Scientist: The target is a DUF2380 domain-containing protein from Pseudomonadota: MRALICFAALLLMVSQAEADPPKLAVFDFELIDTSLPGEFYGSKPEEARLDRISEQLRKALAESGKFQVLDIAPVRDAARHSNLQACGGCDLKLAGQLGADLEITGMVQKVSNLIINLNVYLRDVKTGNMITAASADMRGNTDESWTRTMSYLIRNRLLAPNYGRP

The starting design is an 83-residue minibinder: DARTMRILRRAARKYGITNYTITKLEDDDELVYQLTSDDKKRGIVVVAHPRDGKTHYQRALVEYDEHGLPPIIPEDIQPILAQ

Co-folded model of the target and the binder:
Amino acid sequence: MRALICFAALLLMVSQAEADPPKLAVFDFELIDTSLPGEFYGSKPEEARLDRISEQLRKALAESGKFQVLDIAPVRDAARHSNLQACGGCDLKLAGQLGADLEITGMVQKVSNLIINLNVYLRDVKTGNMITAASADMRGNTDESWTRTMSYLIRNRLLAPNYGRP
Amino acid sequence: DARTMRILRRAARKYGITNYTITKLEDDDELVYQLTSDDKKRGIVVVAHPRDGKTHYQRALVEYDEHGLPPIIPEDIQPILAQ
């Protein structure tokens, strides 16, 4: 006489090994200032804000646990002597030298004190493929507006996607 | 501002932008008119900036791609009365 085997739901026991987050190089953001105020008065306040939002981005992405944010110091001088927005992939080469899986370049475009936007580009270093590109208009040209705009992009465009990670 | 509107309309014609809206932005230092195509892929910005008793005008064409990233197309309007 065969005993009846109770059918239990098959529970797939997925081993939850946490993979190391991808290595990310975040380059210093660049300014493209074609504005009349830039011509008349220079861009020193904006240059200081670039440094601030670059570090804001590095800190937020590192704290998210979704990325291992690399120190760019070994390539920083080379990157600063280049126009990363128009260098034929020199940014990818420099990110590769750091051992990065992913890279971020970015720029602030200033047409006036009232028309200014923040642009961020996430690429796969090995393939050069654009993974995401995000832009947001700033509401004014102040320390606060730069910080708020970067916070918006981080939350809504950079951390919301999974990038193939759970 | 008839002069700024004339600059906008001429630029819209030059670049073939036929359906658009215009937004005015202003603070203590600048007057900006932003023309945005109805499909939201292109814009024209005209800036009026008073300095040293003159009004300086600048125009820029902005194109937005599928990611919302405008290229800069260098097109400037030199100061008023360049005559």

Where do they meet?

Colleague: The structures and binding outcomes here are computed estimates, and none has been measured. Binder Leu25, Val32 and Val45 cover a target loop bearing Val111, Leu114 and Ile115. Binder His49 lies against the target's helical Leu36 and Phe40, while binder Leu69 and Ile72 rest on target strands.

Scientist: If the design acquires P50L and E63K, which way would binding move?

Colleague: Sharply upward, the prediction says, and both replacements stay. Binder Leu50 only grazes target Tyr41, where the proline had no steady contact, and position 63 has none before or after. The pose shifts, with binder Glu30 leaving target Pro37 and hydrogen bonding to target Ser112. That repositioning may matter more than either new side chain's own contacts.

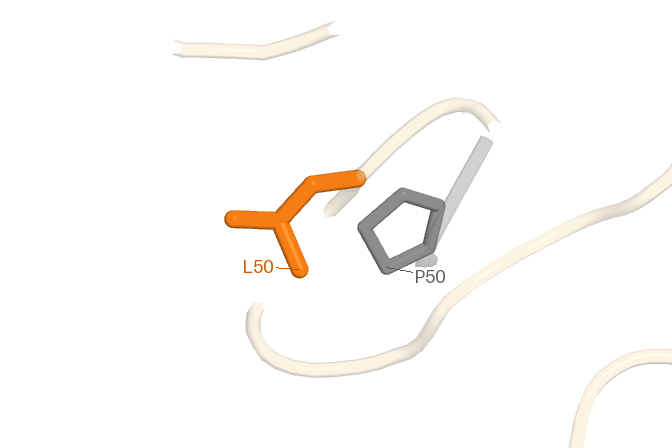
P50L, with the old side chain gray and the new one orange; target residues, blue in close-ups, are too distant to appear here. The close-ups each come from a single predicted structure, whose polar contacts are dashed; the discussion ignores those that don't recur across predictions.

Scientist: If we swap in D27N and P71S, does the binder hold on differently?

Colleague: It is predicted to hold better, so both carry forward. Binder residue 27 loses its charge but still touches target Leu114. Binder Ser71 brushes target Gln109, whereas the proline lay against target Asn119, which binder Leu69 now reaches. The strand may settle more comfortably, though neither replacement can be credited alone.

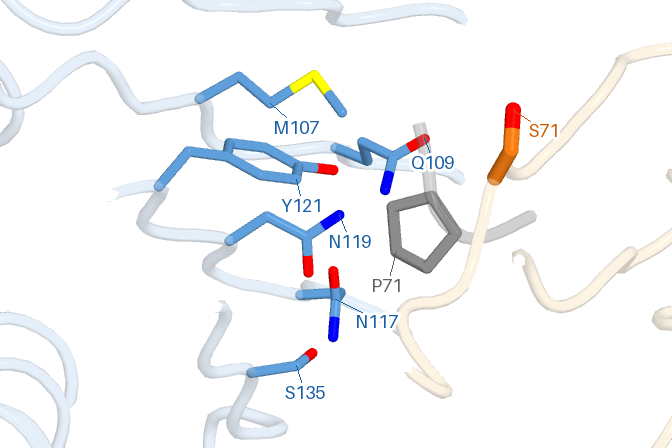
P71S near target Gln109, Asn117 and Asn119.

Scientist: Are L69I and P74I likely to harm binding?

Colleague: They are predicted to be neutral, and neither is kept. Binder Ile69 meets the same target residues as leucine, including Tyr121 and Ala133, and binder Ile74 touches target Thr34 as proline did. Similar nonpolar side chains seem to do the same job.

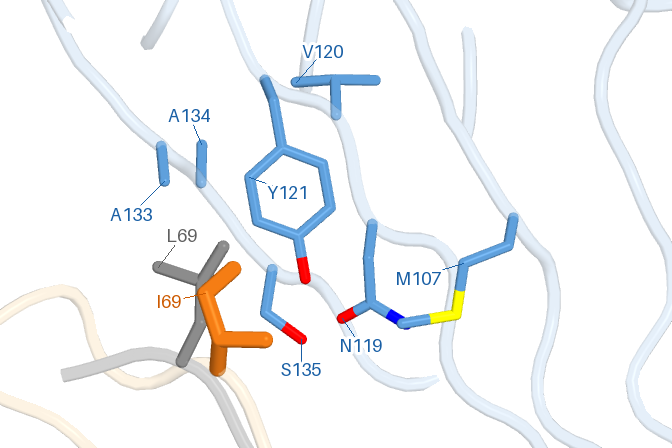
L69I beside target Asn119, Tyr121 and Ala133 to Ser135.

Scientist: How do H67Y and L69N alter recognition of the target?

Colleague: Modelled recognition worsens, so both are dropped. Binder Tyr67 keeps histidine's contacts with target Met130 and Ala133. Binder Asn69 hydrogen bonds to the backbone of target Ala134 but gives up leucine's packing against target Asn119 and Tyr121. The new bond may not repay that loss.

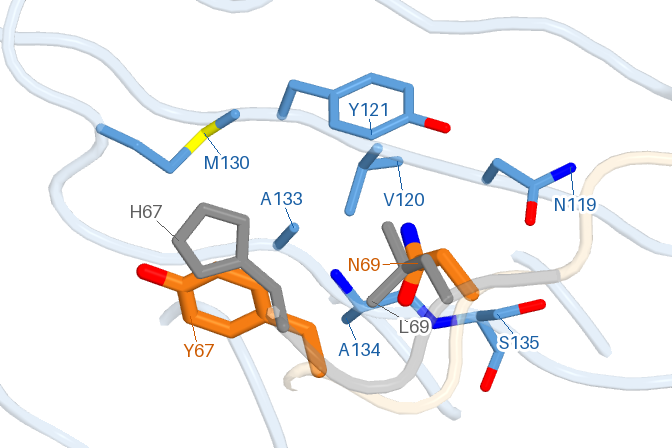
L69N and H67Y with target Tyr121, Met130, Ala133 and Ala134.

Scientist: In what direction, if any, would R51I and I72T move binding?

Colleague: Downward, by prediction, and neither stays. Binder Ile51 adds target Leu36 and Tyr41 to arginine's contact with Phe40, and binder Thr72 trades packing against target Gln109 for another hydrogen bond to it. Meanwhile, binder His49 leaves target Phe40. Lost packing could outweigh the gains, but the contacts don't settle it.

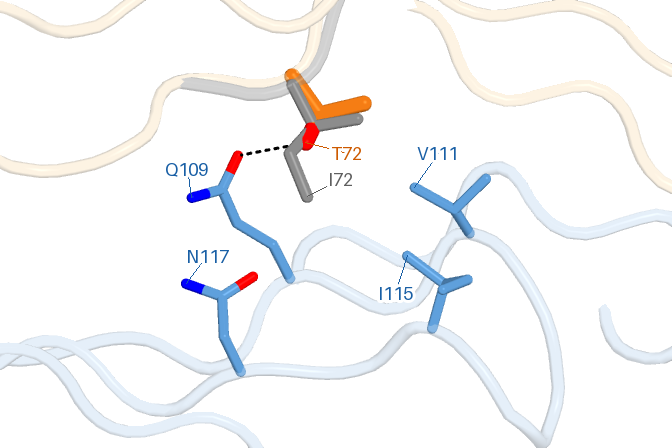
I72T near target Gln109 and Val111.

Scientist: Suppose the best design so far acquires R51Y and L69S. Which way does binding go?

Colleague: It is expected to fall, so this step is set aside. Binder Tyr51 keeps target Phe40 and adds packing against Tyr41. Binder Ser69 offers only a hydrogen bond to target Ser135 in place of leucine's broad coverage, and binder Pro70 loses its backbone bond to target Asn119. Serine is probably too small and polar for this patch.

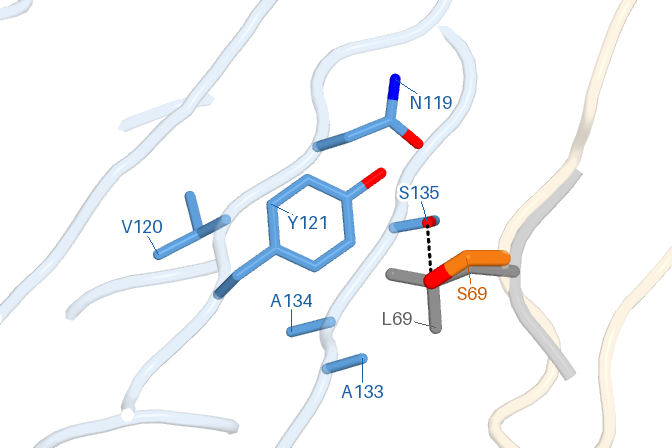
L69S beside target Asn119, Tyr121 and Ser135.

Scientist: With V47L and H49L swapped in, does the hold change?

Colleague: The predicted hold weakens, and both are discarded. Binder Leu47 keeps target Ser112 and adds Leu36, while binder Leu49 meets target Leu36, Pro37 and Phe40 just as histidine did. Binder His56 loses target Leu36, so crowding is possible, but the contacts give no clear explanation.

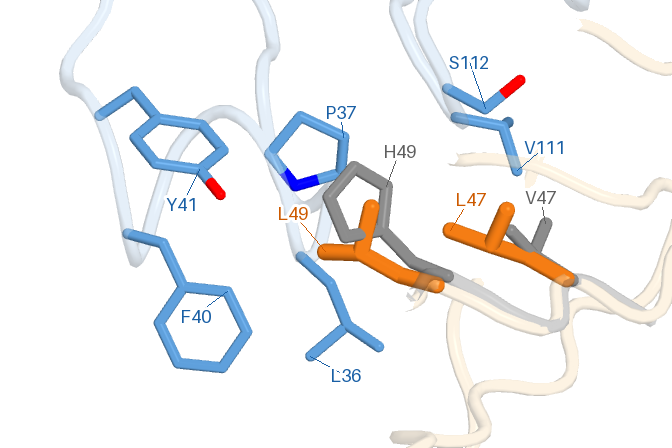
H49L and V47L with target Leu36, Pro37, Phe40 and Ser112.

Scientist: Would R51F and P70S be harmful?

Colleague: Yes, severely so in the prediction, and neither is retained. Binder Phe51 lies against target Tyr41 as well as Phe40. The backbone of binder Pro70 hydrogen bonds to target Gln109 and Asn119, but serine keeps only the Gln109 bond, and binder Leu69 also loses target Asn119. Proline's rigid ring may hold this stretch in a shape that fits.

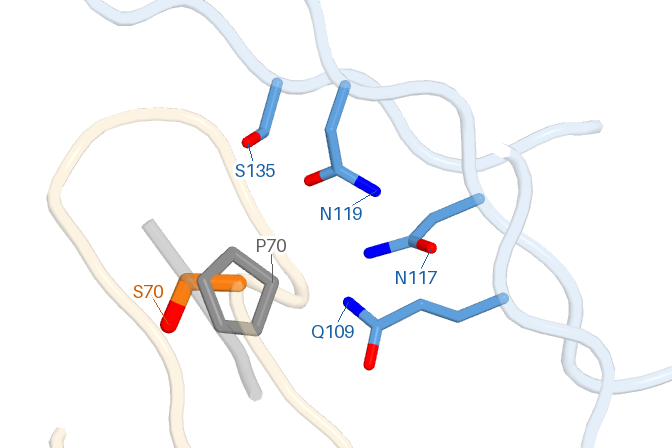
P70S near target Gln109, Asn117 and Asn119.

Scientist: What do T36I and I72Y do to recognition?

Colleague: Computed recognition improves, and both join the best design so far. Binder position 36 makes no steady contact either way. Binder Tyr72 retains isoleucine's contacts with target Gln109 and Val111 and extends to target Ile115 and Asn117. The larger ring plausibly fills spare room, although an indirect contribution from T36I can't be excluded.

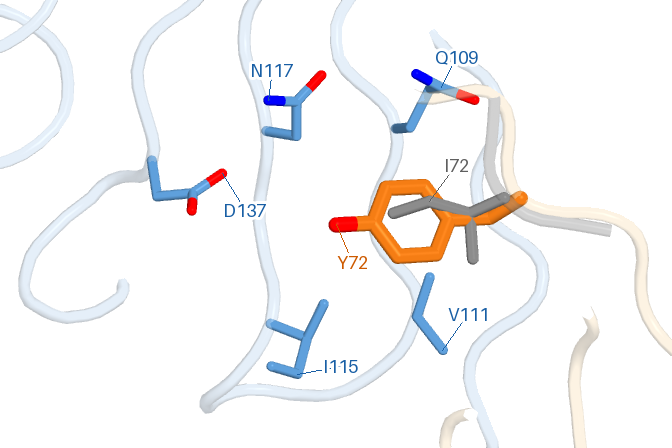
I72Y among target Gln109, Val111, Ile115 and Asn117.

Scientist: Where, if anywhere, would L25Y and E30N move binding?

Colleague: Far downward, as modelled, so neither is adopted. No reliable pose emerges, leaving the new contacts unknown. Before, binder Leu25 rested on target Leu114 and Ile115, while binder Glu30 hydrogen bonded to target Ser112 and the backbone of Asn113 and Leu114. A bulky ring and a shorter, uncharged side chain could disrupt that grip.

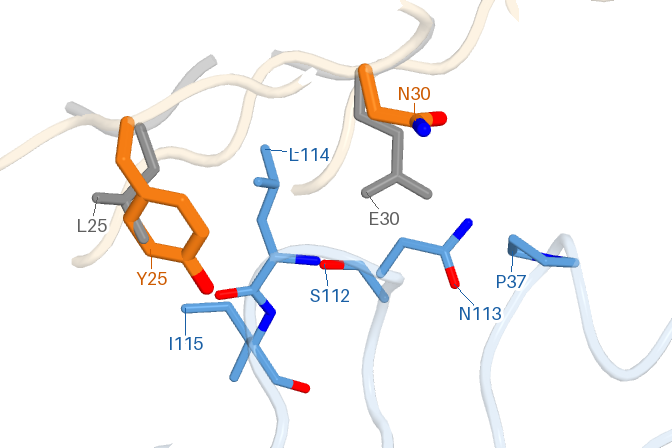
E30N and L25Y laid onto the earlier design's pose, near target Ser112 to Ile115.

Scientist: If the best design so far gains K14R and Q58L, which way would binding move?

Colleague: Predicted binding stays about flat, and the pair is left out. Binder position 14 has no steady contact with either side chain. Binder Leu58 loses glutamine's hydrogen bond to the backbone of target Thr34 but keeps target Leu36 and adds Ser35, perhaps an even exchange.

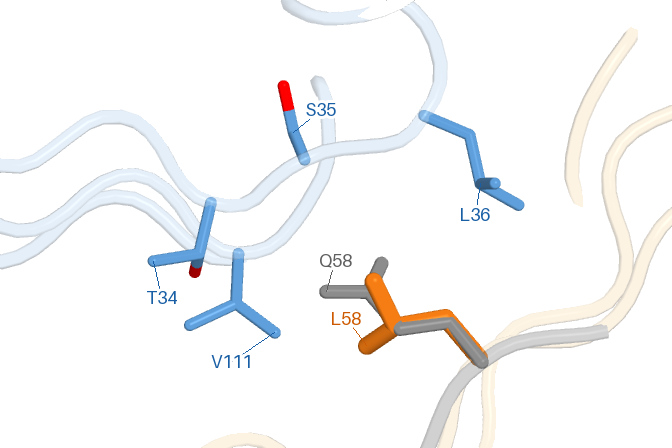
Q58L beside target Thr34, Ser35 and Leu36.

Scientist: Does the binder hold on any differently with A60S and L69R?

Colleague: It is expected to hold less well, so neither stays. Binder Ser60, like alanine, only skims target Val111. Of leucine's target partners, binder Arg69 retains just Ser135. A long, charged side chain seems poorly suited to the surface around target Tyr121 and Ala133.

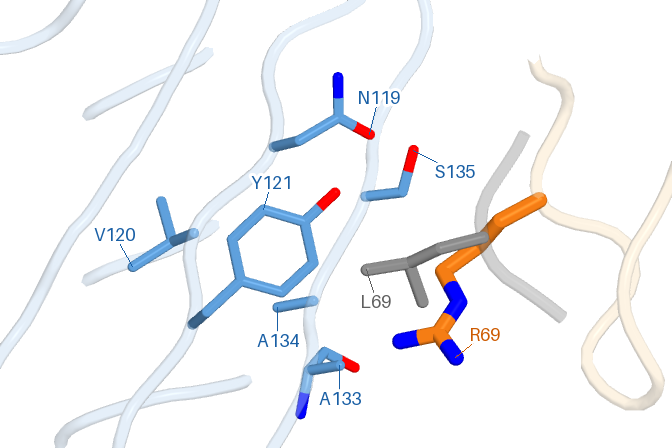
L69R near target Tyr121, Ala133 and Ser135.

Scientist: Are L50I and Q58H likely to hurt?

Colleague: No, the predicted effect is neutral, and the design stays as it is. Neither side chain at binder position 50 makes steady contact now. Binder His58 reproduces glutamine's bond to the backbone of target Thr34 and its packing against target Leu36, which may explain the tolerance.

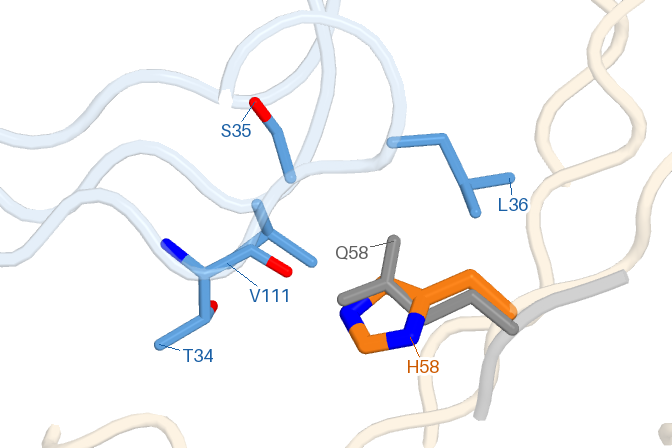
Q58H beside target Thr34 and Leu36.

Scientist: How do A60M and L69H change recognition?

Colleague: It becomes far worse in the prediction, and both are rejected. Binder Met60 presses against target Val111, which alanine only grazed. Binder His69 hydrogen bonds to target Tyr121 and the backbone of Ala134 and Ser135, but loses target Asn119. Binder Leu25 and Glu30 also lose part of their grip on the target loop. Burying a polar ring may be costly, or methionine may nudge that loop away.

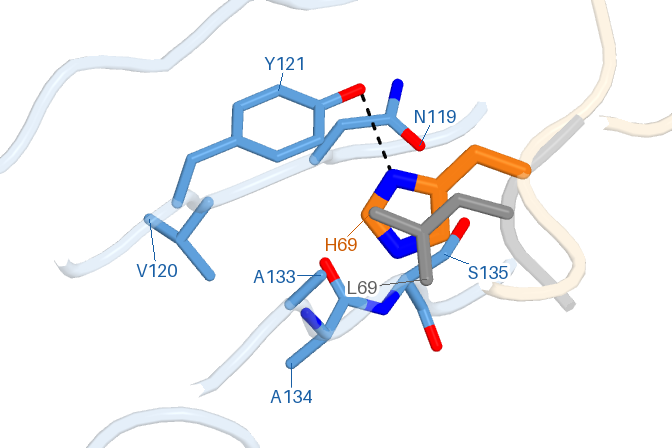
L69H with target Asn119, Tyr121, Ala134 and Ser135.

Scientist: In what direction, if any, would Q58Y and Y72F take binding?

Colleague: Steeply downward, as computed, so neither is kept. Binder Tyr58 bonds to the target backbone at Val111 instead of Thr34. Binder Phe72, lacking the hydroxyl, loses target Asn117, and binder Pro70 loses its bond to target Asn119. Either replacement could be responsible.

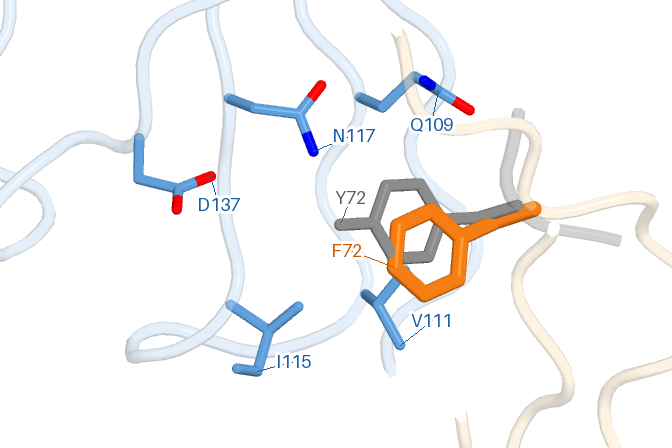
Y72F among target Gln109, Val111, Ile115 and Asn117.

Scientist: Which design comes out best overall?

Colleague: The one carrying P50L, E63K, D27N, P71S, T36I and I72Y, predicted to bind far better than the start: DARTMRILRRAARKYGITNYTITKLENDDELVYQLISDDKKRGIVVVAHLRDGKTHYQRALVKYDEHGLPSYIPEDIQPILAQ

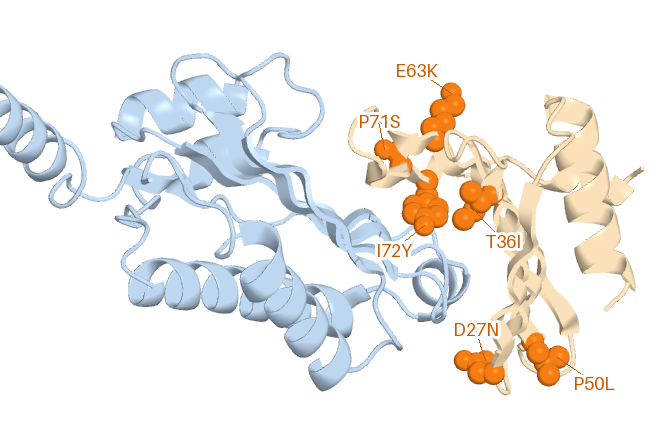
The final complex, with the target pale blue, the binder pale orange and side chains that differ from the start as orange spheres.

Scientist: What does this target want from a binder?

Colleague: The replacements all come in pairs, so individual preferences are inferences. On the target's strands, the predictions favor a branched hydrophobic residue at binder position 69, proline at 70 with its backbone hydrogen bonds, and tyrosine at 72. At the target loop, they favor nonpolar binder Leu25 and Val32 beside a hydrogen-bonding Glu30. Around target Leu36 and Phe40, they favor keeping binder Val47, His49, Arg51 and His56, while position 58 accepts glutamine, histidine or leucine.

They argue against polar or charged residues at binder position 69, isoleucine or aromatics at 51, and giving up hydrophobic packing to gain a hydrogen bond.